The target was a two-component system response regulator from Lewinellaceae, or possibly a single domain of that protein. The site was a patch of beta strands with neighbouring helices and loops, and the binder was a nanobody (VHH).

Target sequence: MYTNQILLAEDDTTDAEFFRRALSRLDSPPELVWCKNGVEALEGLATYSETASLPRLAILDIKMPGMSGLEVLEKLKSDARTKDMPVIIMSSSDEPQDIARAYDYGANGYLVKPSRFQDLRELVGSINYFWIKTNRLRPASS

Starting nanobody: QVQLVESGGGLVQVGGSLRLSCVVSGSSLFHNLVGWYRQAPGKRREMVADIYYDGDADYAGSVKGRFTISRDNAKKTSYLQMNNVKPEDTGVYYCRLSGIPPYWGQGTQVTVSS

The two are predicted to dock like this:
């Protein structure tokens, strides 16, 4: 049902590479599947309809060209196949209204992007510890 | 419809060289990790090498110094240069593109003969 993967929707190549590098330093890390925009994220997940597989976690930036992370989030949480997959937002915005909108659309968490790699490394470690190592996903219905 | 097509396999003498190619079509995810795996008869499929979009690469210990993975991002193609091949390098070589789930090619046979 769930693969040992994180889907990251992030249009900034530098941010995506920093996330990858931080993740690769962990013990037995999940594989990162990087999508440059919301359309790629939905297309990548659409192939799952034929295989019934989902990543253990999706991480979405809000501001992306074309389809925003909030639009992706809304689509994922309204679809019976994906609504139980954890989806967290990772955004440079710490504004209460942005946080509130994400939760209104069903976000499972909201993280503010750190600007320094050292802080990102710590955050990625925490994401892995909770969402990948500790959290228990809803079992797939057959 | 994502397709990965390997080529360049065949018969090679011990100590010789061979270059494998993998052309990826139909995927917006080619910027992700590309890798080469191999499977000998009666053995599990094992990682040989993988390479990130920026060229950062990793290798299995058994092929370090002998094999080189590369990628041409404009051509959506990955290469595996196999030098100083050994009998234990015999097997079916598969191209893999990271995805959810990962994409696999059909494989290309490499046979190392003395």
């Amino acid at each position: 049902m769930y693969t040992n993967q994180i889907l990251l929707a992030e249009d900034d190549t530098t941010d995506a590479e920093f996330f990858r590098r931080a993740l690769s330093r962990l013990d037995s890390p999940p594989e990162l599947v990087w999508c440059k925009n919301g359309v790629e994220a939905l297309e990548g997940l659409a192939t799952y309809s034929e295989t019934a597989s989902l990543p253990r976690l999706a991480i979405l930036d809000i501001k992306m060209p074309g389809m925003s992370g909030l639009e992706v989030l809304e689509k994922l949480k309204s679809d019976a196949r994906t609504k139980d997959m954890p989806v967290i937002i990772m955004s440079s915005s710490d504004e209460p209204q942005d946080i509130a909108r994400a939760y209104d659309y069903g976000a499972n968490g909201y993280l503010v992007k750190p600007s320094r790699f050292q802080d990102l490394r710590e955050l990625v470690g925490s994401i892995n510890y909770f969402w990948i190592k500790t959290n228990r996903l809803r079992p797939a219905s057959s | 419809q994502v397709q990965l097509v390997e080529s360049g396999g065949g018969l090679v003498q011990v100590g010789g060289s061979l270059r494998l190619s993998c052309v990826v079509s139909g995927s917006s995810l080619f910027h992700n990790l590309v890798g080469w795996y191999r499977q000998a008869p009666g053995k599990r499929r094992e990682m040989v090498a993988d390479i990130y979009y920026d060229g950062d690469a990793d290798y299995a210990g058994s092929v370090k110094g002998r094999f080189t993975i590369s990628r041409d991002n404009a051509k959506k193609t990955s290469y595996l240069q196999m030098n100083n091949v050994k009998p234990e390098d015999t097997g079916v070589y598969y191209c893999r593109l990271s995805g959810i789930p990962p994409y696999w090619g059909q494989g290309t046979q490499v046979t190392v003969s003395s």

Residues are numbered sequentially along each chain, with no antibody numbering scheme. All structures and outcomes here were computed rather than measured, so real binding may differ.

## Design 1: H31G

H31, in the binder's CDR1, lay against target W34 and K36 and hydrogen-bonded to the W34 backbone. Where H31G was made, predicted affinity fell steeply below that of the starting design.

The model could no longer place the nanobody with confidence. Glycine has no side chain to rest on the tryptophan and also makes a loop floppier, and either could have contributed. The histidine stayed.

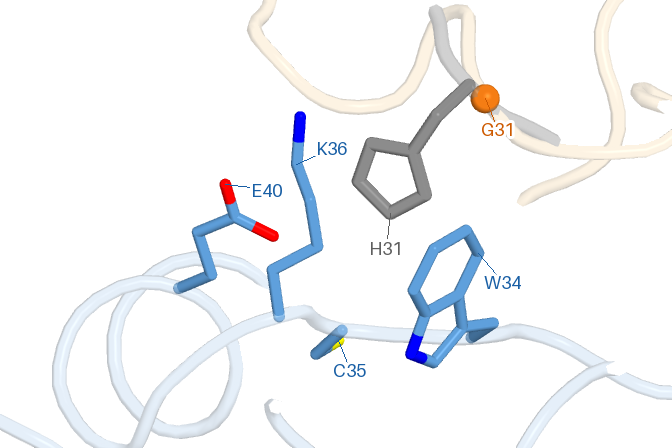
H31G near target W34, C35, K36 and E40, with the old side chain in gray, the new residue in orange and the target's residues in blue. In every panel, a dashed line is a polar contact in that particular model; the discussion ignores those that don't recur across predictions.

## Design 2: S98R

S98 in CDR3 made a hydrogen bond to target E31. With S98R in place, the binder appeared to roughly match the starting design in predicted binding.

The arginine formed a salt bridge with target E31, lay along E31 and V33, and hydrogen-bonded to the L32 backbone. The cost of desolvating and ordering a long, charged side chain may have cancelled those gains. The mutation was not kept.

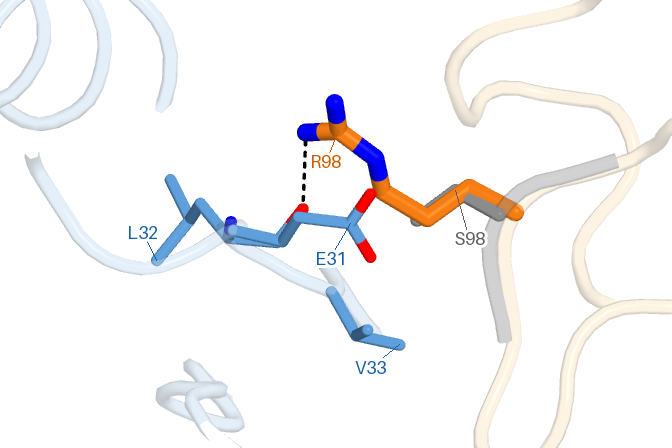
S98R beside target E31, L32 and V33.

## Design 3: R96S

R96, also in CDR3, formed a salt bridge with the same target glutamate, E31. Binding was modelled for R96S, which hurt it badly.

No reliable bound arrangement emerged. Serine is neutral and much shorter than arginine, so the likely cause was loss of the charge pair. R96 was retained.

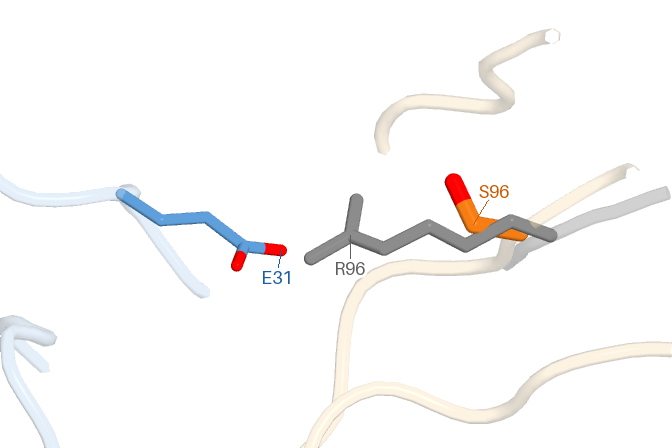
R96S and target E31.

## Design 4: D54N+P101E

D54 in CDR2 made salt bridges with target R20 and R21 while sitting near the like-charged E17. P101 in CDR3 rested against target Y48 and T51. The predicted call for D54N+P101E was greatly reduced binding relative to the start.

The complex was too uncertain to read contacts from. One mutation removed a charge facing the arginines and the other put an acid in place of a rigid ring, but their effects could not be separated. Both were dropped.

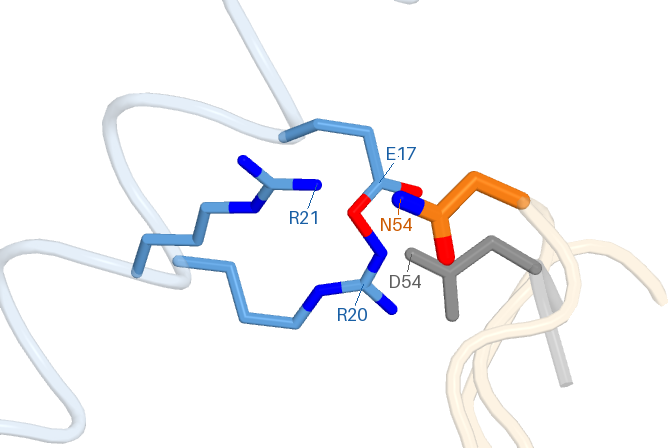
D54N with target E17, R20 and R21.

## Design 5: G99P

G99 in CDR3 used its backbone to hydrogen-bond with target Q5. The computed result for G99P was far weaker binding than the starting design showed.

The model found no convincing way to dock this variant. Proline lacks a backbone NH and tightly restricts backbone angles, so it may have broken the hydrogen bond or bent the loop out of shape. It was not carried forward.

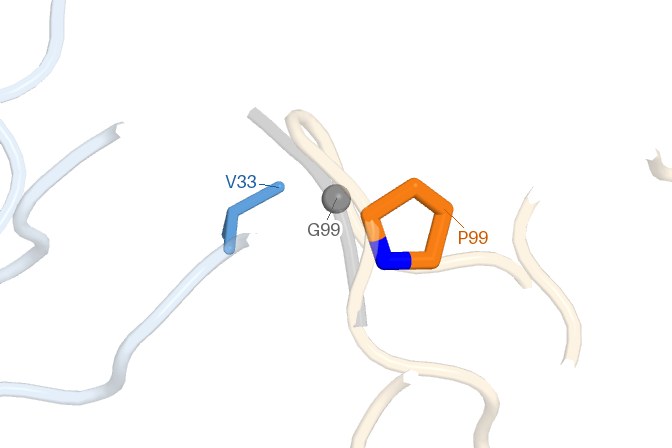
G99P next to target V33.

## Design 6: S28D+S98D

S28 in CDR1 touched target E40, and S98 in CDR3 hydrogen-bonded to target E31. Compared with the starting design, S28D+S98D produced much looser predicted binding.

There was no trustworthy pose to inspect. Each mutation put a negative charge where a serine had faced a glutamate, which made repulsion a reasonable explanation, though neither could be blamed individually. Both serines stayed.

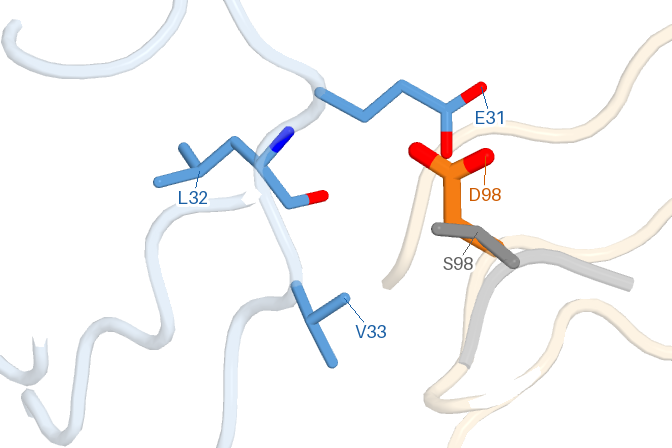
S98D alongside target E31, L32 and V33.

## Design 7: P101L

This design changed only P101, the CDR3 proline lying against target Y48 and T51. Where P101L was made, modelled affinity dropped far below the starting level.

The nanobody's position on the target became uncertain. A larger hydrophobic group might look suitable beside a tyrosine, but the branched leucine may have fitted poorly or shifted the loop. It was discarded.

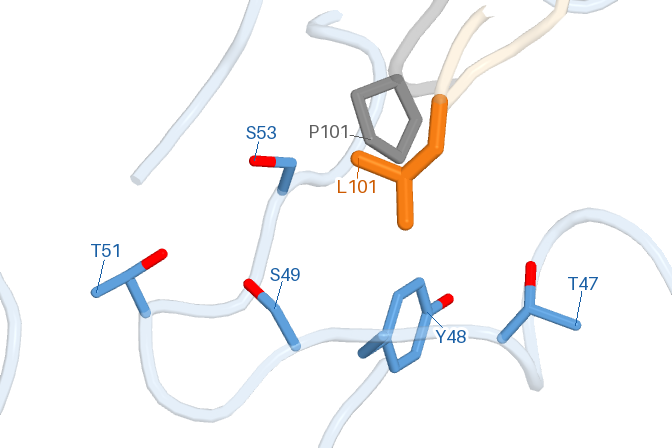
P101L among target T47, Y48, S49, T51 and S53.

## Design 8: P101K

The same proline, with its contacts to target Y48 and T51, was next replaced by lysine. With P101K in place, the binder was predicted to perform about as well as the starting design.

The lysine only grazed target E50 and T51. Binder Y53 picked up contacts with target T13 and W34, while binder I100 gained G44 and lost L7 and P55. Proline therefore did not seem essential. Perhaps lysine could point toward solvent more comfortably than leucine, although the contacts did not settle this. The starting design remained the best design so far.

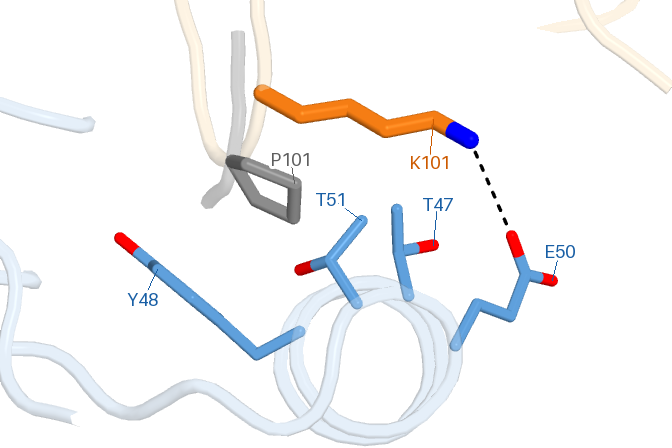
P101K near target T47, Y48, E50 and T51.

## Design 9: R96Y

Here tyrosine replaced the CDR3 arginine that paired with target E31. Binding was evaluated for R96Y, which hurt it in the prediction.

The tyrosine made no consistent contact with the target, and binder P101 traded target Y48 for S53. Since both a small and a large neutral residue had fallen short, position 96 probably needed a positive charge that could reach E31. The arginine stayed.

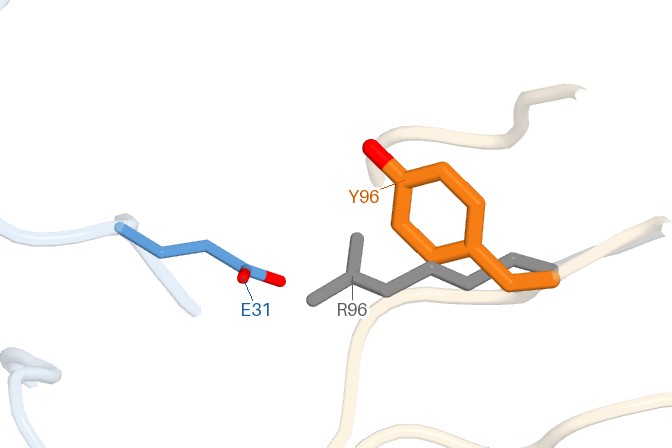
R96Y shown with target E31.

## Design 10: Y53L

Y53 in CDR2 had no persistent contact with the target in the starting design. For Y53L, the predicted call was enhanced binding.

The leucine settled against target W34, the tryptophan already contacted by binder H31 and N32, while binder P101 lost its contact with Y48. A compact hydrophobic side chain probably fitted beside the indole ring more readily than tyrosine had. Y53L was kept, making this the best design so far.

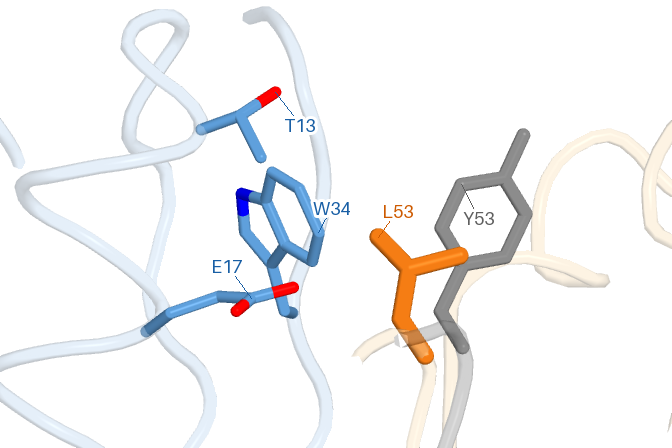
Y53L with target T13, E17 and W34.

## Design 11: Y52L

The neighbouring CDR2 residue, Y52, lay against target R20. Computed binding for Y52L was weaker than for the best design so far.

Leucine still touched R20, but other interactions disappeared: binder L53 left target W34, binder D56 lost its salt bridge to R20, and the backbone of binder I100 lost its hydrogen bond to T47. The flat tyrosine ring may have held the arginine and CDR2 in a way that leucine could not. Y52 was retained.

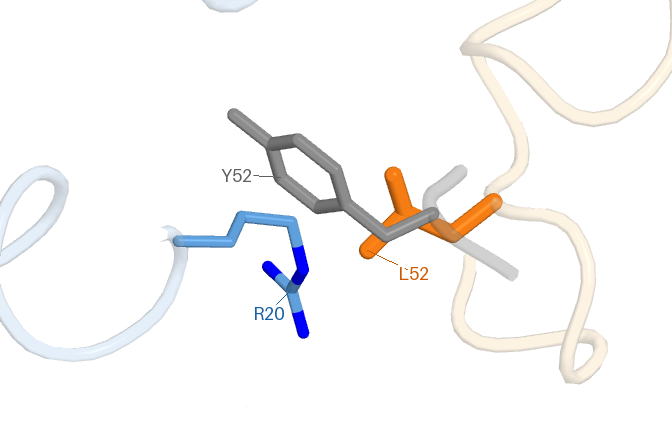
Y52L beside target R20.

## Design 12: H31E+N32F

In CDR1, H31 and N32 both hydrogen-bonded to the backbone of target W34. H31 also leaned on W34 and K36, and N32 on V33 and W34. Compared with the best design so far, H31E+N32F produced far looser predicted binding.

The model gave no dependable complex. Phenylalanine cannot reproduce asparagine's side-chain hydrogen bonds, and glutamate replaced a ring with a negative charge near target E40. Either or both could have been responsible, and neither was kept.

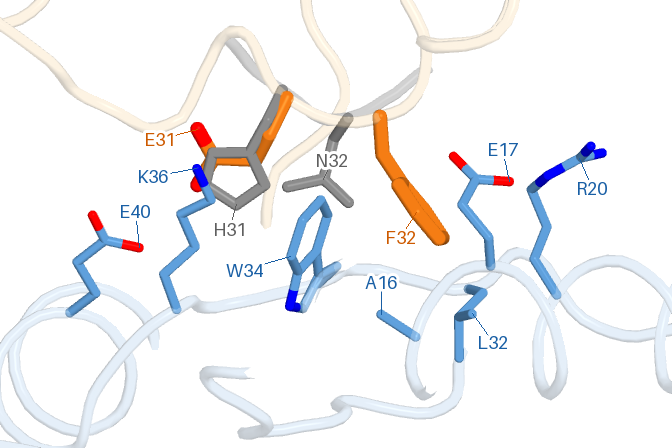
H31E+N32F with target residues including E17, R20, W34, K36 and E40.

## Design 13: G99A

This mutation added a methyl group to G99, the CDR3 residue whose backbone bonded to target Q5. Where G99A was made, predicted affinity climbed above that of the best design so far.

The Q5 hydrogen bond survived, while binder I100 lost its backbone bond to target T47 and binder P101 came away from T51. Those contacts did not explain the gain. Alanine may have steadied the loop while keeping the NH and the backbone angles that proline would rule out. G99A was carried forward with Y53L.

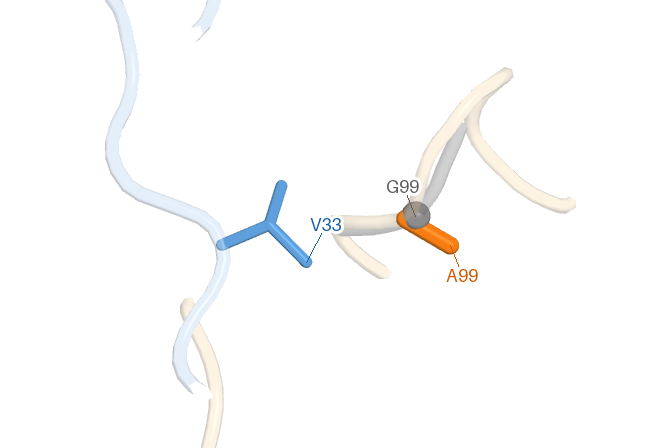
G99A near target V33.

## Design 14: D54A+S98A

At this stage, D54 in CDR2 paired with target R20 but remained close to the acidic E17, and S98 in CDR3 hydrogen-bonded to target E31. With D54A+S98A in place, the binder was predicted to outbind the best design so far.

A54 only brushed E17, A98 rested against E31, and binder D56 now sat near the like-charged E17. The lost polar interactions may have been worth little once desolvation and D54's repulsion from E17 were paid for. Neither alanine was tested alone, so the credit belonged to the pair. Both joined Y53L and G99A.

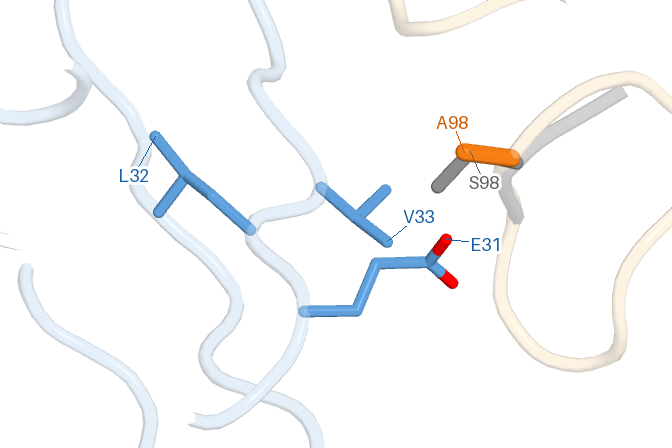
S98A next to target E31, L32 and V33.

## Design 15: H31Y

H31 in CDR1 still lay against target W34 and K36 and bonded to the W34 backbone. Binding was modelled for H31Y, which hurt it relative to the best design so far.

The tyrosine nonetheless touched more of the target, contacting W34, C35, K36 and E40 and hydrogen-bonding to E40 and the backbones of W34 and K36. These contacts did not account for the loss, though the bigger ring may have brought strain or a desolvation cost. The histidine stayed.

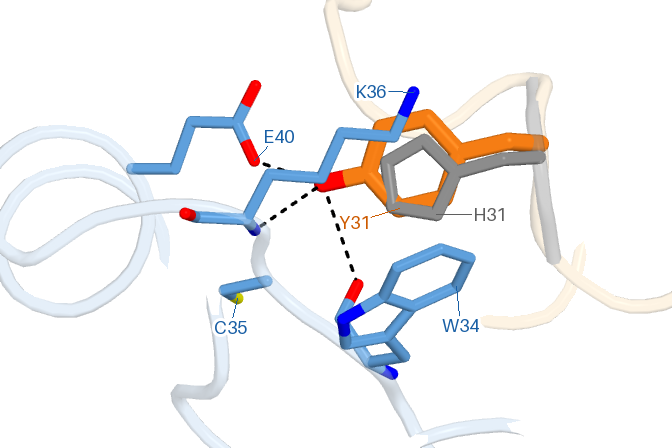
H31Y among target W34, C35, K36 and E40.

## Design 16: S28A+A99G

S28 in CDR1 touched target E40, and A99 in CDR3 made the backbone hydrogen bond to target Q5. The predicted call for S28A+A99G was sharply reduced binding compared with the best design so far.

Both interactions persisted, leaving no visible cause. Restoring a flexible glycine undid an earlier gain and plausibly contributed, but losing the serine hydroxyl beside E40 could also have mattered. The pair was dropped.

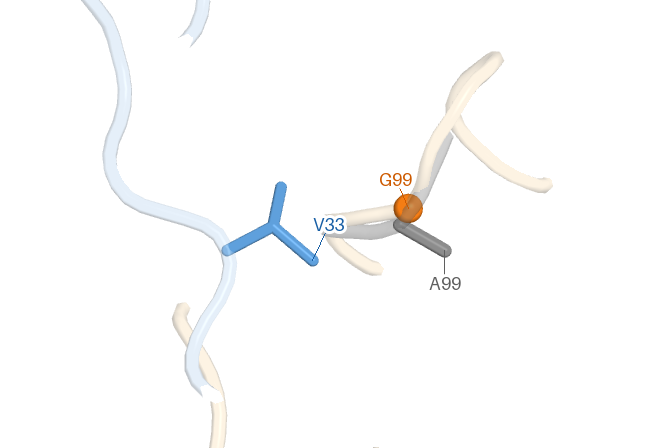
A99G shown with target V33.

## Design 17: Y52D

Aspartate replaced Y52, the CDR2 tyrosine resting on target R20. Compared with the best design so far, Y52D produced much looser predicted binding.

The aspartate stayed in contact with R20 and formed a salt bridge to it, but also sat close to target E17. Repulsion and loss of the ring probably outweighed the new charge pair. Leucine had also done worse here, which suggested that the aromatic side chain itself was useful. The mutation was not kept.

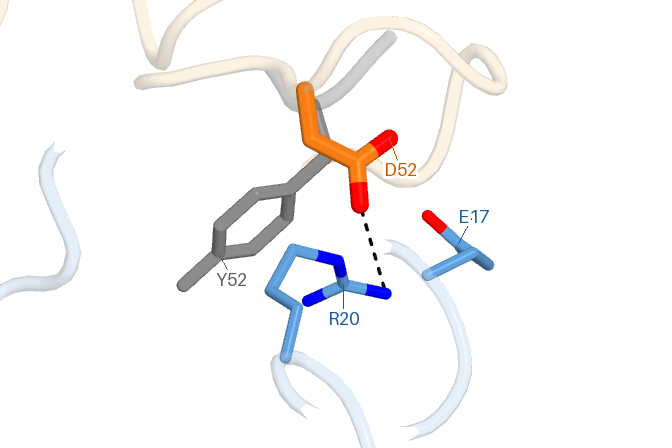
Y52D with target E17 and R20.

## The final design and what the predictions favored

The best design overall was design 14, carrying Y53L+D54A+S98A+G99A. Its predicted binding was far better than that of the starting nanobody, and its interface was modelled with confidence.

Final sequence: QVQLVESGGGLVQVGGSLRLSCVVSGSSLFHNLVGWYRQAPGKRREMVADIYLAGDADYAGSVKGRFTISRDNAKKTSYLQMNNVKPEDTGVYYCRLAAIPPYWGQGTQVTVSS

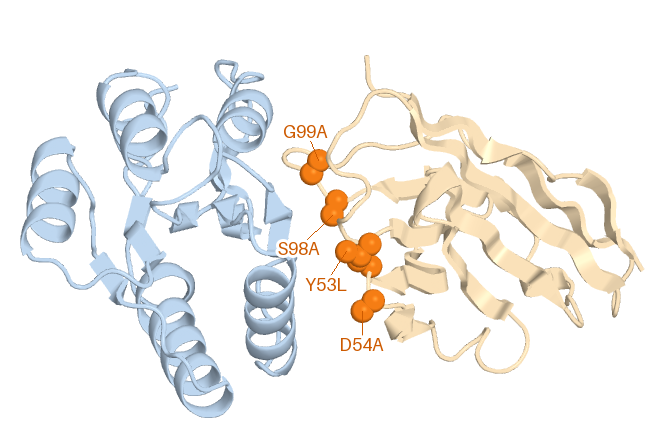
The whole final complex, with the target in pale blue, the binder in pale orange and the side chains that differ from the start as orange spheres.

Around target W34, the predictions favored histidine at binder position 31 and asparagine at 32 to hydrogen-bond with the strand's backbone, plus leucine at 53 against the tryptophan. Binder S28 touched target E40 nearby, although neither S28 nor N32 was ever changed alone. At target R20, they favored an aromatic ring at position 52, with binder D56 supplying the salt bridge.

In CDR3, they favored arginine at 96 to pair with target E31 and alanine at 99 with its backbone bonded to target Q5. Alanines at 98 and at CDR2 position 54 were favored as a pair. Binder I100, never mutated, covered the target's hydrophobic patch of L7, V33, L54 and P55.

The changes to avoid, by these predictions, were glycine or tyrosine at 31, leucine or aspartate at 52, loss of the charge at 96, proline at 99 and leucine at 101. Every design that introduced an acidic residue fared far worse, usually alongside another mutation, which was consistent with a site bordered by target E17, E31 and E40. The favored mutations all placed small or medium nonpolar side chains around the existing polar anchors.